How does a small protein hold on to a surface crowded with negative charge? The target is a winged helix-turn-helix transcriptional regulator from Eubacteriales, and this site is rich in glutamate and aspartate, with a few nonpolar side chains and a short loop among them. A binder must accommodate those carboxylates while fitting the ground between them.

The target sequence: MMMNGHGLDISVEAYREAAKELDRVWSRLSRACGLSEGEYWALVMIREGCTTQTEISEQLSMNKQTVHSALKQLIRRGIVRLETQPGNLRVKEIVLTEAGESFTEKYVDTMMDIEERVWNELTKAERREMIRASQKYNRLLKKALEQYFES

The starting design, a 75-residue minibinder: PSSRVEEAMRKFARFRKLRRWLEENGSLEELIERFQRWLDENYGDDARSFDITQFYRAFRRFLRDNGLYEEIRGR

In silico complex, binder last:
């Protein structure tokens, strides 16, 4: 076995550890703004244009009861509200309140700006490889799991 | 512009900062047309399958590429 001078650990365990470090960063953010992780992520989806519980549940791969509970808390805190649509009174959309707009500017928009700046500190080659390798790994893992469960 | 881009942009135009910027600086229709052309150039047919959050992320990038992001945010 030959070690080159880099010493980089490329095991799946090292990959998992890097992913957990990222999760800790995002978890710290939700705690800092006084939200549960479910509440924080639901708010992110609302800021990115989701207007229904179903859209949020699908985007986050979270069960609908968990999303419902998060939305109830966001409504209770005055961050979002439900609004009926003109021309279709059976459809209610989730919208930000004025306080919710200020809250999302402070936390969600700021973090999106930080994330963009950090992403651009990577080289173009690094960004390309992270996307390409992640997509390939996700395809391979999905295929392996489908094969495992198919009987 | 496609009806899906128009629908997404109507939702985005409800956000306070974009709404206020549009009141002072332009029309939603012109912004939709510029965004559609930019989507065609940067994503081609892949944008046909975008969900609302993919449109939002692309729109954010469009604003940065065109020097509008900081202007709309007031910075």
């Amino acid at each position: 076995m030959m070690m080159n001078g880099h010493g980089l650990d490329i095991s799946v365990e090292a990959y998992r550890e890097a992913a957990k470090e990222l999760d800790r960063v995002w978890s710290r953010l939700s705690r800092a703004c006084g939200l549960s992780e479910g509440e924080y992520w639901a708010l992110v989806m609302i800021r990115e244009g989701c207007t229904t519980q179903t859209e949020i549940s699908e985007q986050l791969s979270m069960n609908k009861q968990t999303v419902h509970s998060a939305l109830k808390q966001l409504i209770r805190r005055g961050i979002v509200r439900l609004e009926t649509q003109p021309g279709n009174l059976r459809v209610k959309e989730i919208v930000l309140t004025e306080a919710g707009e200020s809250f999302t500017e402070k936390y969600v928009d700021t973090m999106m700006d930080i994330e963009e700046r950090v992403w651009n500190e990577l080289t173009k080659a690094e960004r390309r490889e992270m996307i390409r390798a992640s997509q390939k790994y996700n395809r391979l893992l999905k295929k392996a799991l489908e094969q495992y469960f198919e009987s | 512009p496609s009806s899906r881009v128009e629908e997404a942009m109507r939702k985005f135009a409800r956000f306070r900062k974009l709404r206020r910027w549009l009141e002072e600086n332009g029309s939603l229709e012109e912004l939709i047309e510029r965004f559609q052309r930019w989507l065609d150039e940067n994503y081609g047919d892949d944008a046909r399958s975008f969900d609302i959050t993919q449109f939002y992320r692309a729109f954010r990038r469009f604003l940065r590429d065109n020097g509008l992001y900081e202007e709309i945010r007031g910075r």

All structures and binding outcomes here are computational estimates, and none has been measured. Each variant is ranked against the parent, the best design so far.

Problem. Binder Phe15, in a loop, rests on target Arg47 and Leu96, while binder Ile52, in helix 5, lies against target Gly49 and Cys50. How does p.Phe15Tyr/p.Ile52Tyr fare?

Solution. It ranks far lower, with no dependable model of the complex. Both swaps add bulk and a hydroxyl at nonpolar contacts, and either could be responsible.

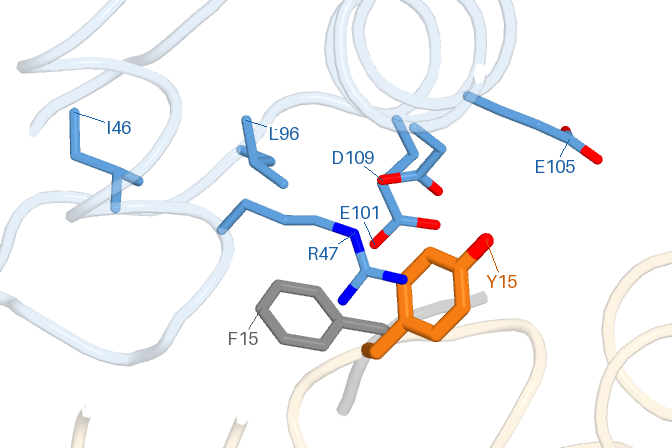
The p.Phe15Tyr swap near target Arg47 and Leu96, with the old side chain gray, the new one orange and target residues blue. Throughout, dashed lines are the polar contacts of just the one model drawn; the description keeps to bonds found in a majority of the models.

Problem. Binder Tyr56, in helix 5, lies across target Glu48 and Met112. What does p.Tyr56Arg do on this acidic surface?

Solution. The variant ranks far lower and cannot be placed reliably. A flexible, charged chain is probably a poor substitute for a broad ring against methionine.

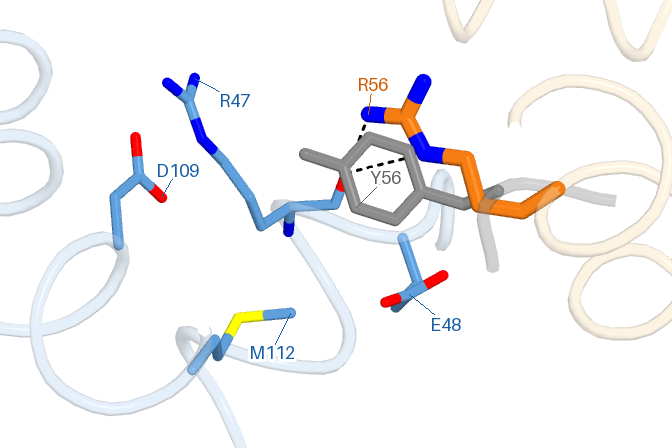
The p.Tyr56Arg swap near target Glu48 and Met112.

Problem. In helix 6, binder Arg73 forms a salt bridge with target Asp113. Does p.Arg73Lys make a difference?

Solution. It ranks far higher and becomes the parent. Lysine keeps the bridge, and binder Lys17 gains one to target Glu105. That distant gain may help, but the contacts hardly explain so large a rise.

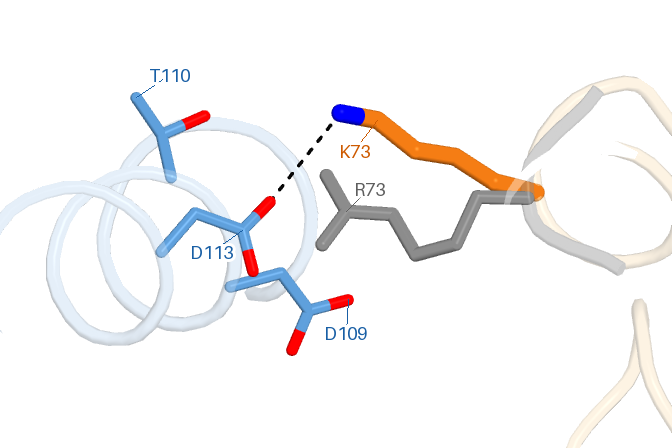
The p.Arg73Lys swap near target Asp109 and Asp113.

Problem. What happens when p.Phe15Trp enlarges the binder ring that touches target Arg47 and Leu96?

Solution. The design ranks far lower. Tryptophan keeps Arg47 but loses Leu96. Binder Tyr56 now also touches Arg47, while binder Lys11 loses its hydrogen bond to target Thr51. The larger ring seems to sit differently and disturb nearby contacts.

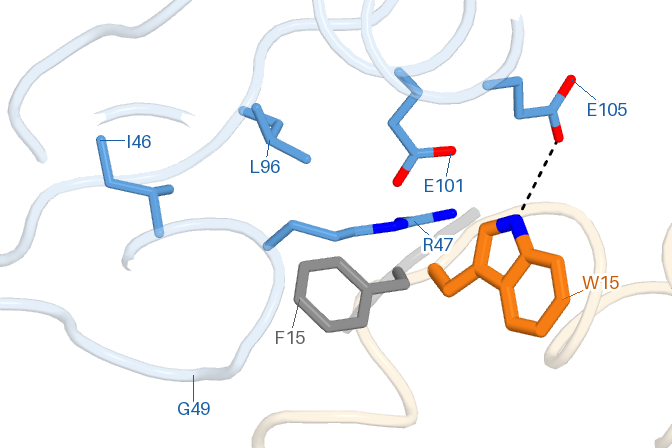
The p.Phe15Trp swap near target Arg47 and Leu96.

Problem. Binder Ile52 meets target Gly49 and Cys50. Can its isomer, introduced by p.Ile52Leu, do the same job?

Solution. Leucine ranks far lower, leaving the binding arrangement uncertain. Moving the branch one carbon outward preserves size and greasiness, so shape is the likely issue.

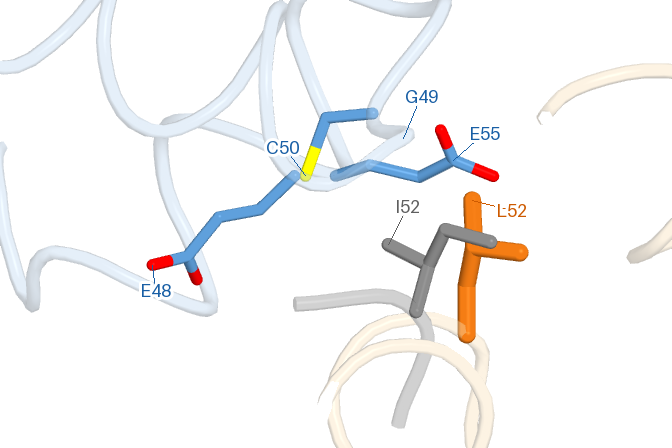
The p.Ile52Leu swap near target Gly49 and Cys50.

Problem. Binder Glu33, in helix 3, has no lasting contact with the target. Does removing its charge with p.Glu33Ala matter?

Solution. The ranking is essentially unchanged, and the parent stays. Alanine makes no stable contact either, as suits a position away from the interface.

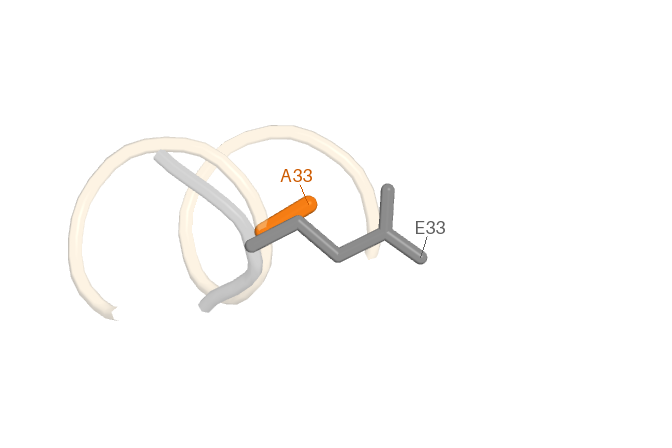
The p.Glu33Ala swap, with no target residue close enough to draw.

Problem. Binder Thr53, in helix 5, touches target Glu48 and Gln59 and hydrogen-bonds to the latter. What follows when p.Thr53Ser removes its methyl group?

Solution. The variant ranks lower. Serine touches and hydrogen-bonds to Glu48 but leaves Gln59, and binder Lys11 loses its bond to target Thr51. The methyl probably both fills space and orients the hydroxyl.

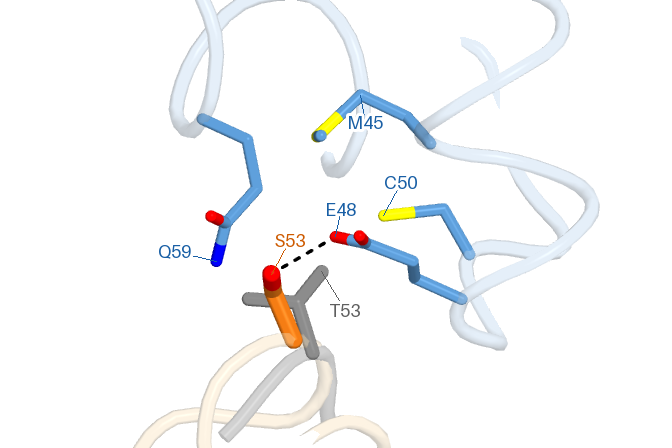
The p.Thr53Ser swap near target Glu48 and Gln59.

Problem. Binder Arg16, in helix 2, bridges to target Glu98 and Glu105, hydrogen-bonds to Ser102 and the Glu98 backbone, and lies on Glu101, to which its own backbone bonds. How does p.Arg16Lys compare?

Solution. Lysine ranks far lower. The Glu98 bridge and the Glu101 contacts survive, but the rest disappear. A compact ammonium group apparently cannot replace the reach and breadth of guanidinium here.

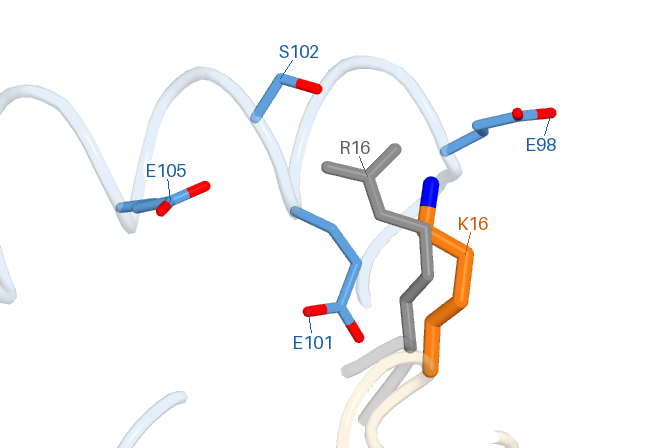
The p.Arg16Lys swap near target Glu98, Glu101, Ser102 and Glu105.

Problem. Beside Arg16 and its network, binder Lys17 bridges to target Glu105, and binder Arg19 only grazes target Glu98. What comes of p.Arg16Met/p.Lys17Gln/p.Arg19Pro?

Solution. It ranks far lower, and no trustworthy complex emerges. Positive charge vanishes opposite an acidic patch, and proline may distort helix 2. Their effects cannot be separated.

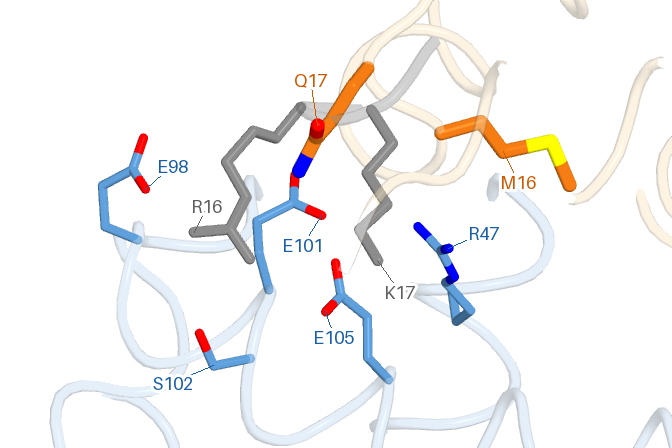
The p.Arg16Met and p.Lys17Gln swaps, laid onto the parent's pose, near target Glu98, Glu101 and Glu105.

Problem. Binder Lys11, in helix 1, touches and hydrogen-bonds to target Thr51 and bridges to Glu55. Binder Glu33 has no steady partner, and binder Lys73 pairs with target Asp113. Where does p.Lys11Arg/p.Glu33Ala/p.Lys73Arg land?

Solution. It ranks higher, and all three swaps carry forward, restoring the original residue at 73. Arg11 stays against Thr51 and Glu55 but hydrogen-bonds to the target's Gly49 backbone instead. Arg73 bridges to target Asp109 as well as Asp113, and Ala33 stays clear. Meanwhile binder Lys17 loses its bridge, and binder Glu7 approaches the like-charged target Glu93.

Since alanine alone changed little and lysine previously ranked far above arginine at 73, Arg11 is a plausible contributor, though it is never tested alone.

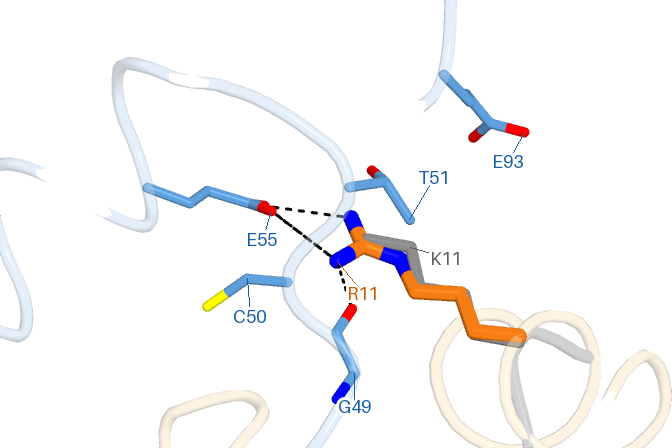
The p.Lys11Arg swap near target Gly49, Thr51 and Glu55.

Problem. Binder Met9, in helix 1, makes no consistent target contact. What should we expect from p.Met9Leu?

Solution. This variant ranks lower. Leucine also stays off the target, binder Lys17 regains its bridge, and binder Glu7 leaves target Glu93. Those shifts look favorable, so the contacts do not explain the drop.

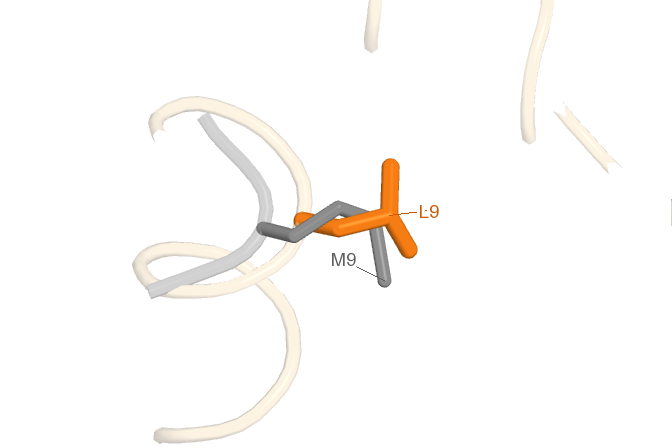
The p.Met9Leu swap, with no target residue close enough to draw.

Problem. How does p.Ile52Met, an unbranched replacement, suit the binder's contact with target Gly49 and Cys50?

Solution. Methionine ranks far lower, without a convincing bound arrangement. Together with leucine and the tyrosine-containing variant, it suggests that this loop favors isoleucine's compact shape, branched close to the backbone.

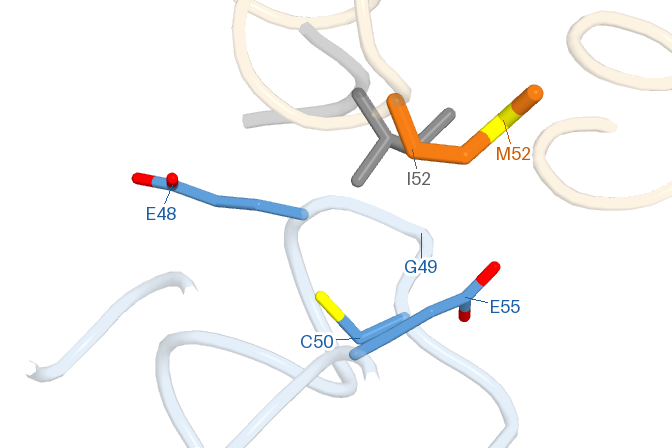
The p.Ile52Met swap near target Gly49 and Cys50.

Problem. Binder Arg10, in helix 1, bridges to target Glu93, and binder Arg64, in helix 5, to target Asp113 and Glu116. What is the effect of p.Arg10Trp/p.Arg64Phe?

Solution. The ranking holds about level, and the parent is retained. Neither ring finds a steady partner, while binder Lys17 recovers its bridge and binder Glu7 moves away from target Glu93. The lost bridges may contribute little, or these shifts may offset them.

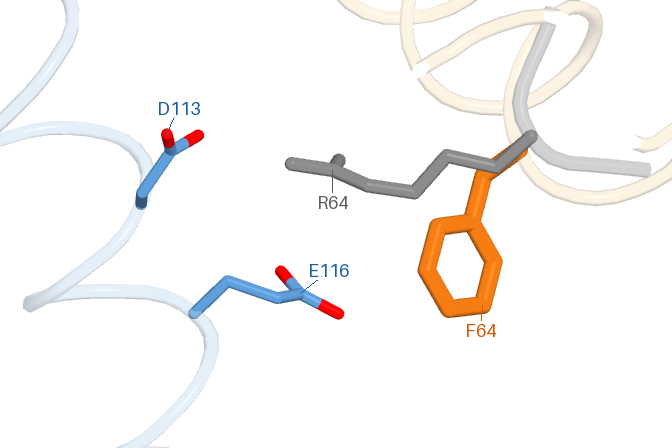
The p.Arg64Phe swap near target Asp113 and Glu116.

Problem. Binder Asp51, in the loop before helix 5, hydrogen-bonds to target Gln59. How does p.Asp51Thr turn out?

Solution. It ranks far lower, and its position on the target is unresolved. Threonine is polar too, but may lack the geometry to reach Gln59 or to shape this loop as aspartate does.

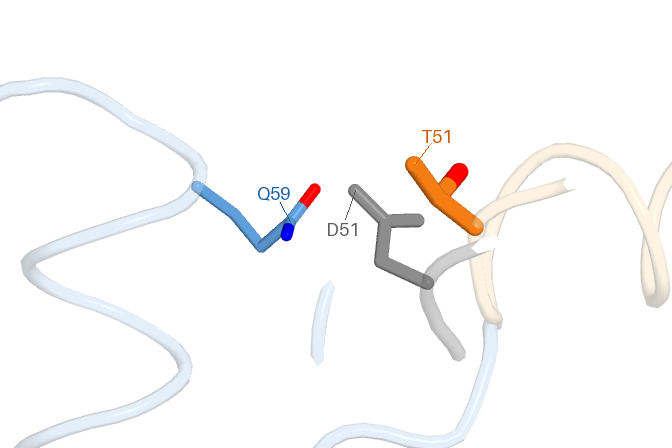
The p.Asp51Thr swap near target Gln59.

Problem. Binder Gln54 and Phe55 lie in helix 5, neither in steady contact with the target. What does p.Gln54Tyr/p.Phe55Tyr bring?

Solution. The pair ranks higher and becomes the parent, although neither tyrosine engages the target. Binder Tyr56 gains contact with target Arg47, and binder Lys17 bridges to target Glu105. Binder Arg16 now lies against target Glu98, giving up its salt bridges and its bond to Ser102, so those particular links appear dispensable. The tyrosines may act indirectly by adjusting how helix 5 sits, and neither can be credited alone.

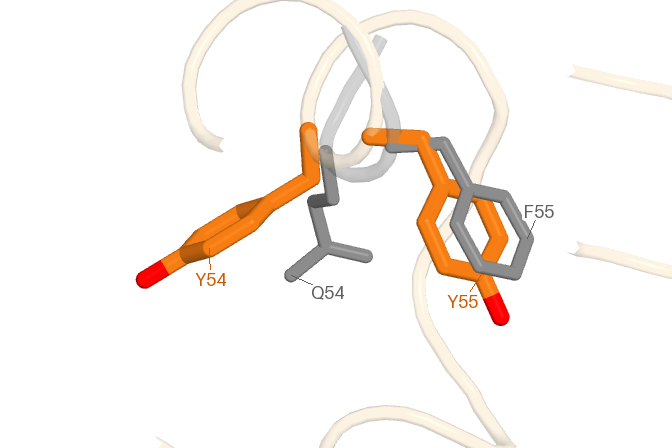
The p.Gln54Tyr and p.Phe55Tyr swaps, with no target residue close enough to draw.

Problem. Binder Arg14, in helix 1, bridges to target Glu83 and Glu93. Binder Tyr56 covers target Arg47, Glu48 and Met112 and hydrogen-bonds to Arg47. What about p.Arg14Thr/p.Tyr56Leu?

Solution. The combination ranks far lower and yields no reliable complex. Threonine cannot form salt bridges, and leucine lacks the ring and hydroxyl. The result fits the earlier hint that position 56 favors a ring, but either swap could cause it.

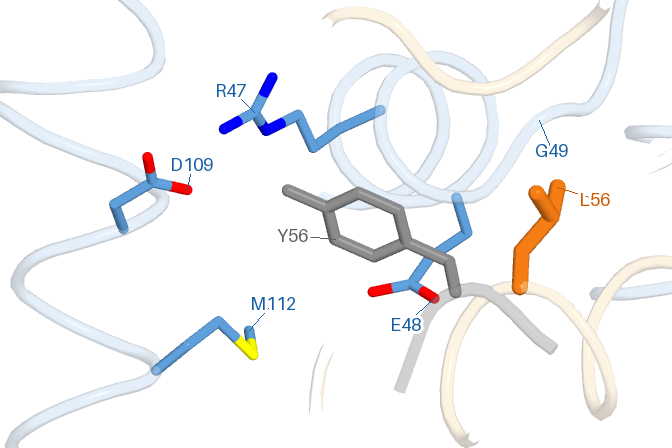
The p.Tyr56Leu swap near target Arg47, Glu48 and Met112.

Problem. Binder Thr53 still contacts target Glu48 and Gln59, now with tyrosines next to it in the helix. How does p.Thr53Ser fare in this parent?

Solution. Again it ranks lower, and again serine leaves Gln59 to hydrogen-bond with Glu48. Binder Arg60 gains a bond to the target's Asp109 backbone, while binder Arg64 loses its bridge to target Glu116. The repeat supports a role for threonine's methyl group.

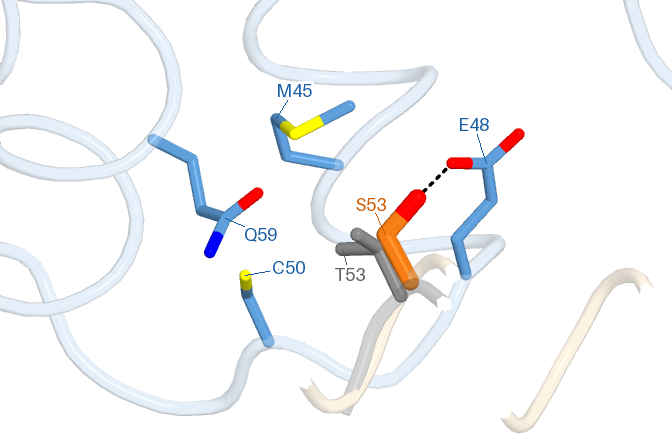
The p.Thr53Ser swap near target Glu48 and Gln59.

The best design carries p.Lys11Arg/p.Glu33Ala/p.Gln54Tyr/p.Phe55Tyr. It ranks far higher than the start, and its interface is predicted with confidence.

Its sequence: PSSRVEEAMRRFARFRKLRRWLEENGSLEELIARFQRWLDENYGDDARSFDITYYYRAFRRFLRDNGLYEEIRGR

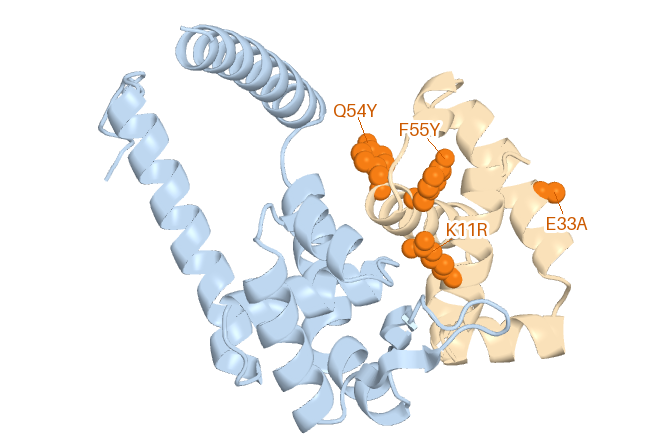
The final complex, target pale blue and binder pale orange, with side chains that differ from the start as orange spheres.

So what does this target want? The predictions favor closely fitted side chains at the center: binder Phe15 on target Arg47 and Leu96, Ile52 on Gly49 and Cys50, and Tyr56 across Arg47, Glu48 and Met112. Binder Asp51 and Thr53 supply the preferred hydrogen bonds to target Gln59, and the tyrosine pair at 54 and 55 seems to help indirectly.

Around that center, the models favor positive charge. Binder Arg11 faces target Glu55, Arg14 faces Glu83 and Glu93, Lys17 faces Glu105, and Arg16, clearly preferred to lysine, lies along Glu98 and Glu101. Binder Arg57 bridges to target Glu48 and Glu115, while Arg60, Tyr69 and a basic residue at 73 gather around Asp113. Binder positions 10, 33 and 64 appear more forgiving.

The predictions argue against enlarging binder Phe15, reshaping Ile52, trimming Thr53, replacing Asp51 with threonine or Met9 with leucine, and trading the Tyr56 ring for a charge. Even on so acidic a surface, a favored design needs the right shapes as well as complementary charges.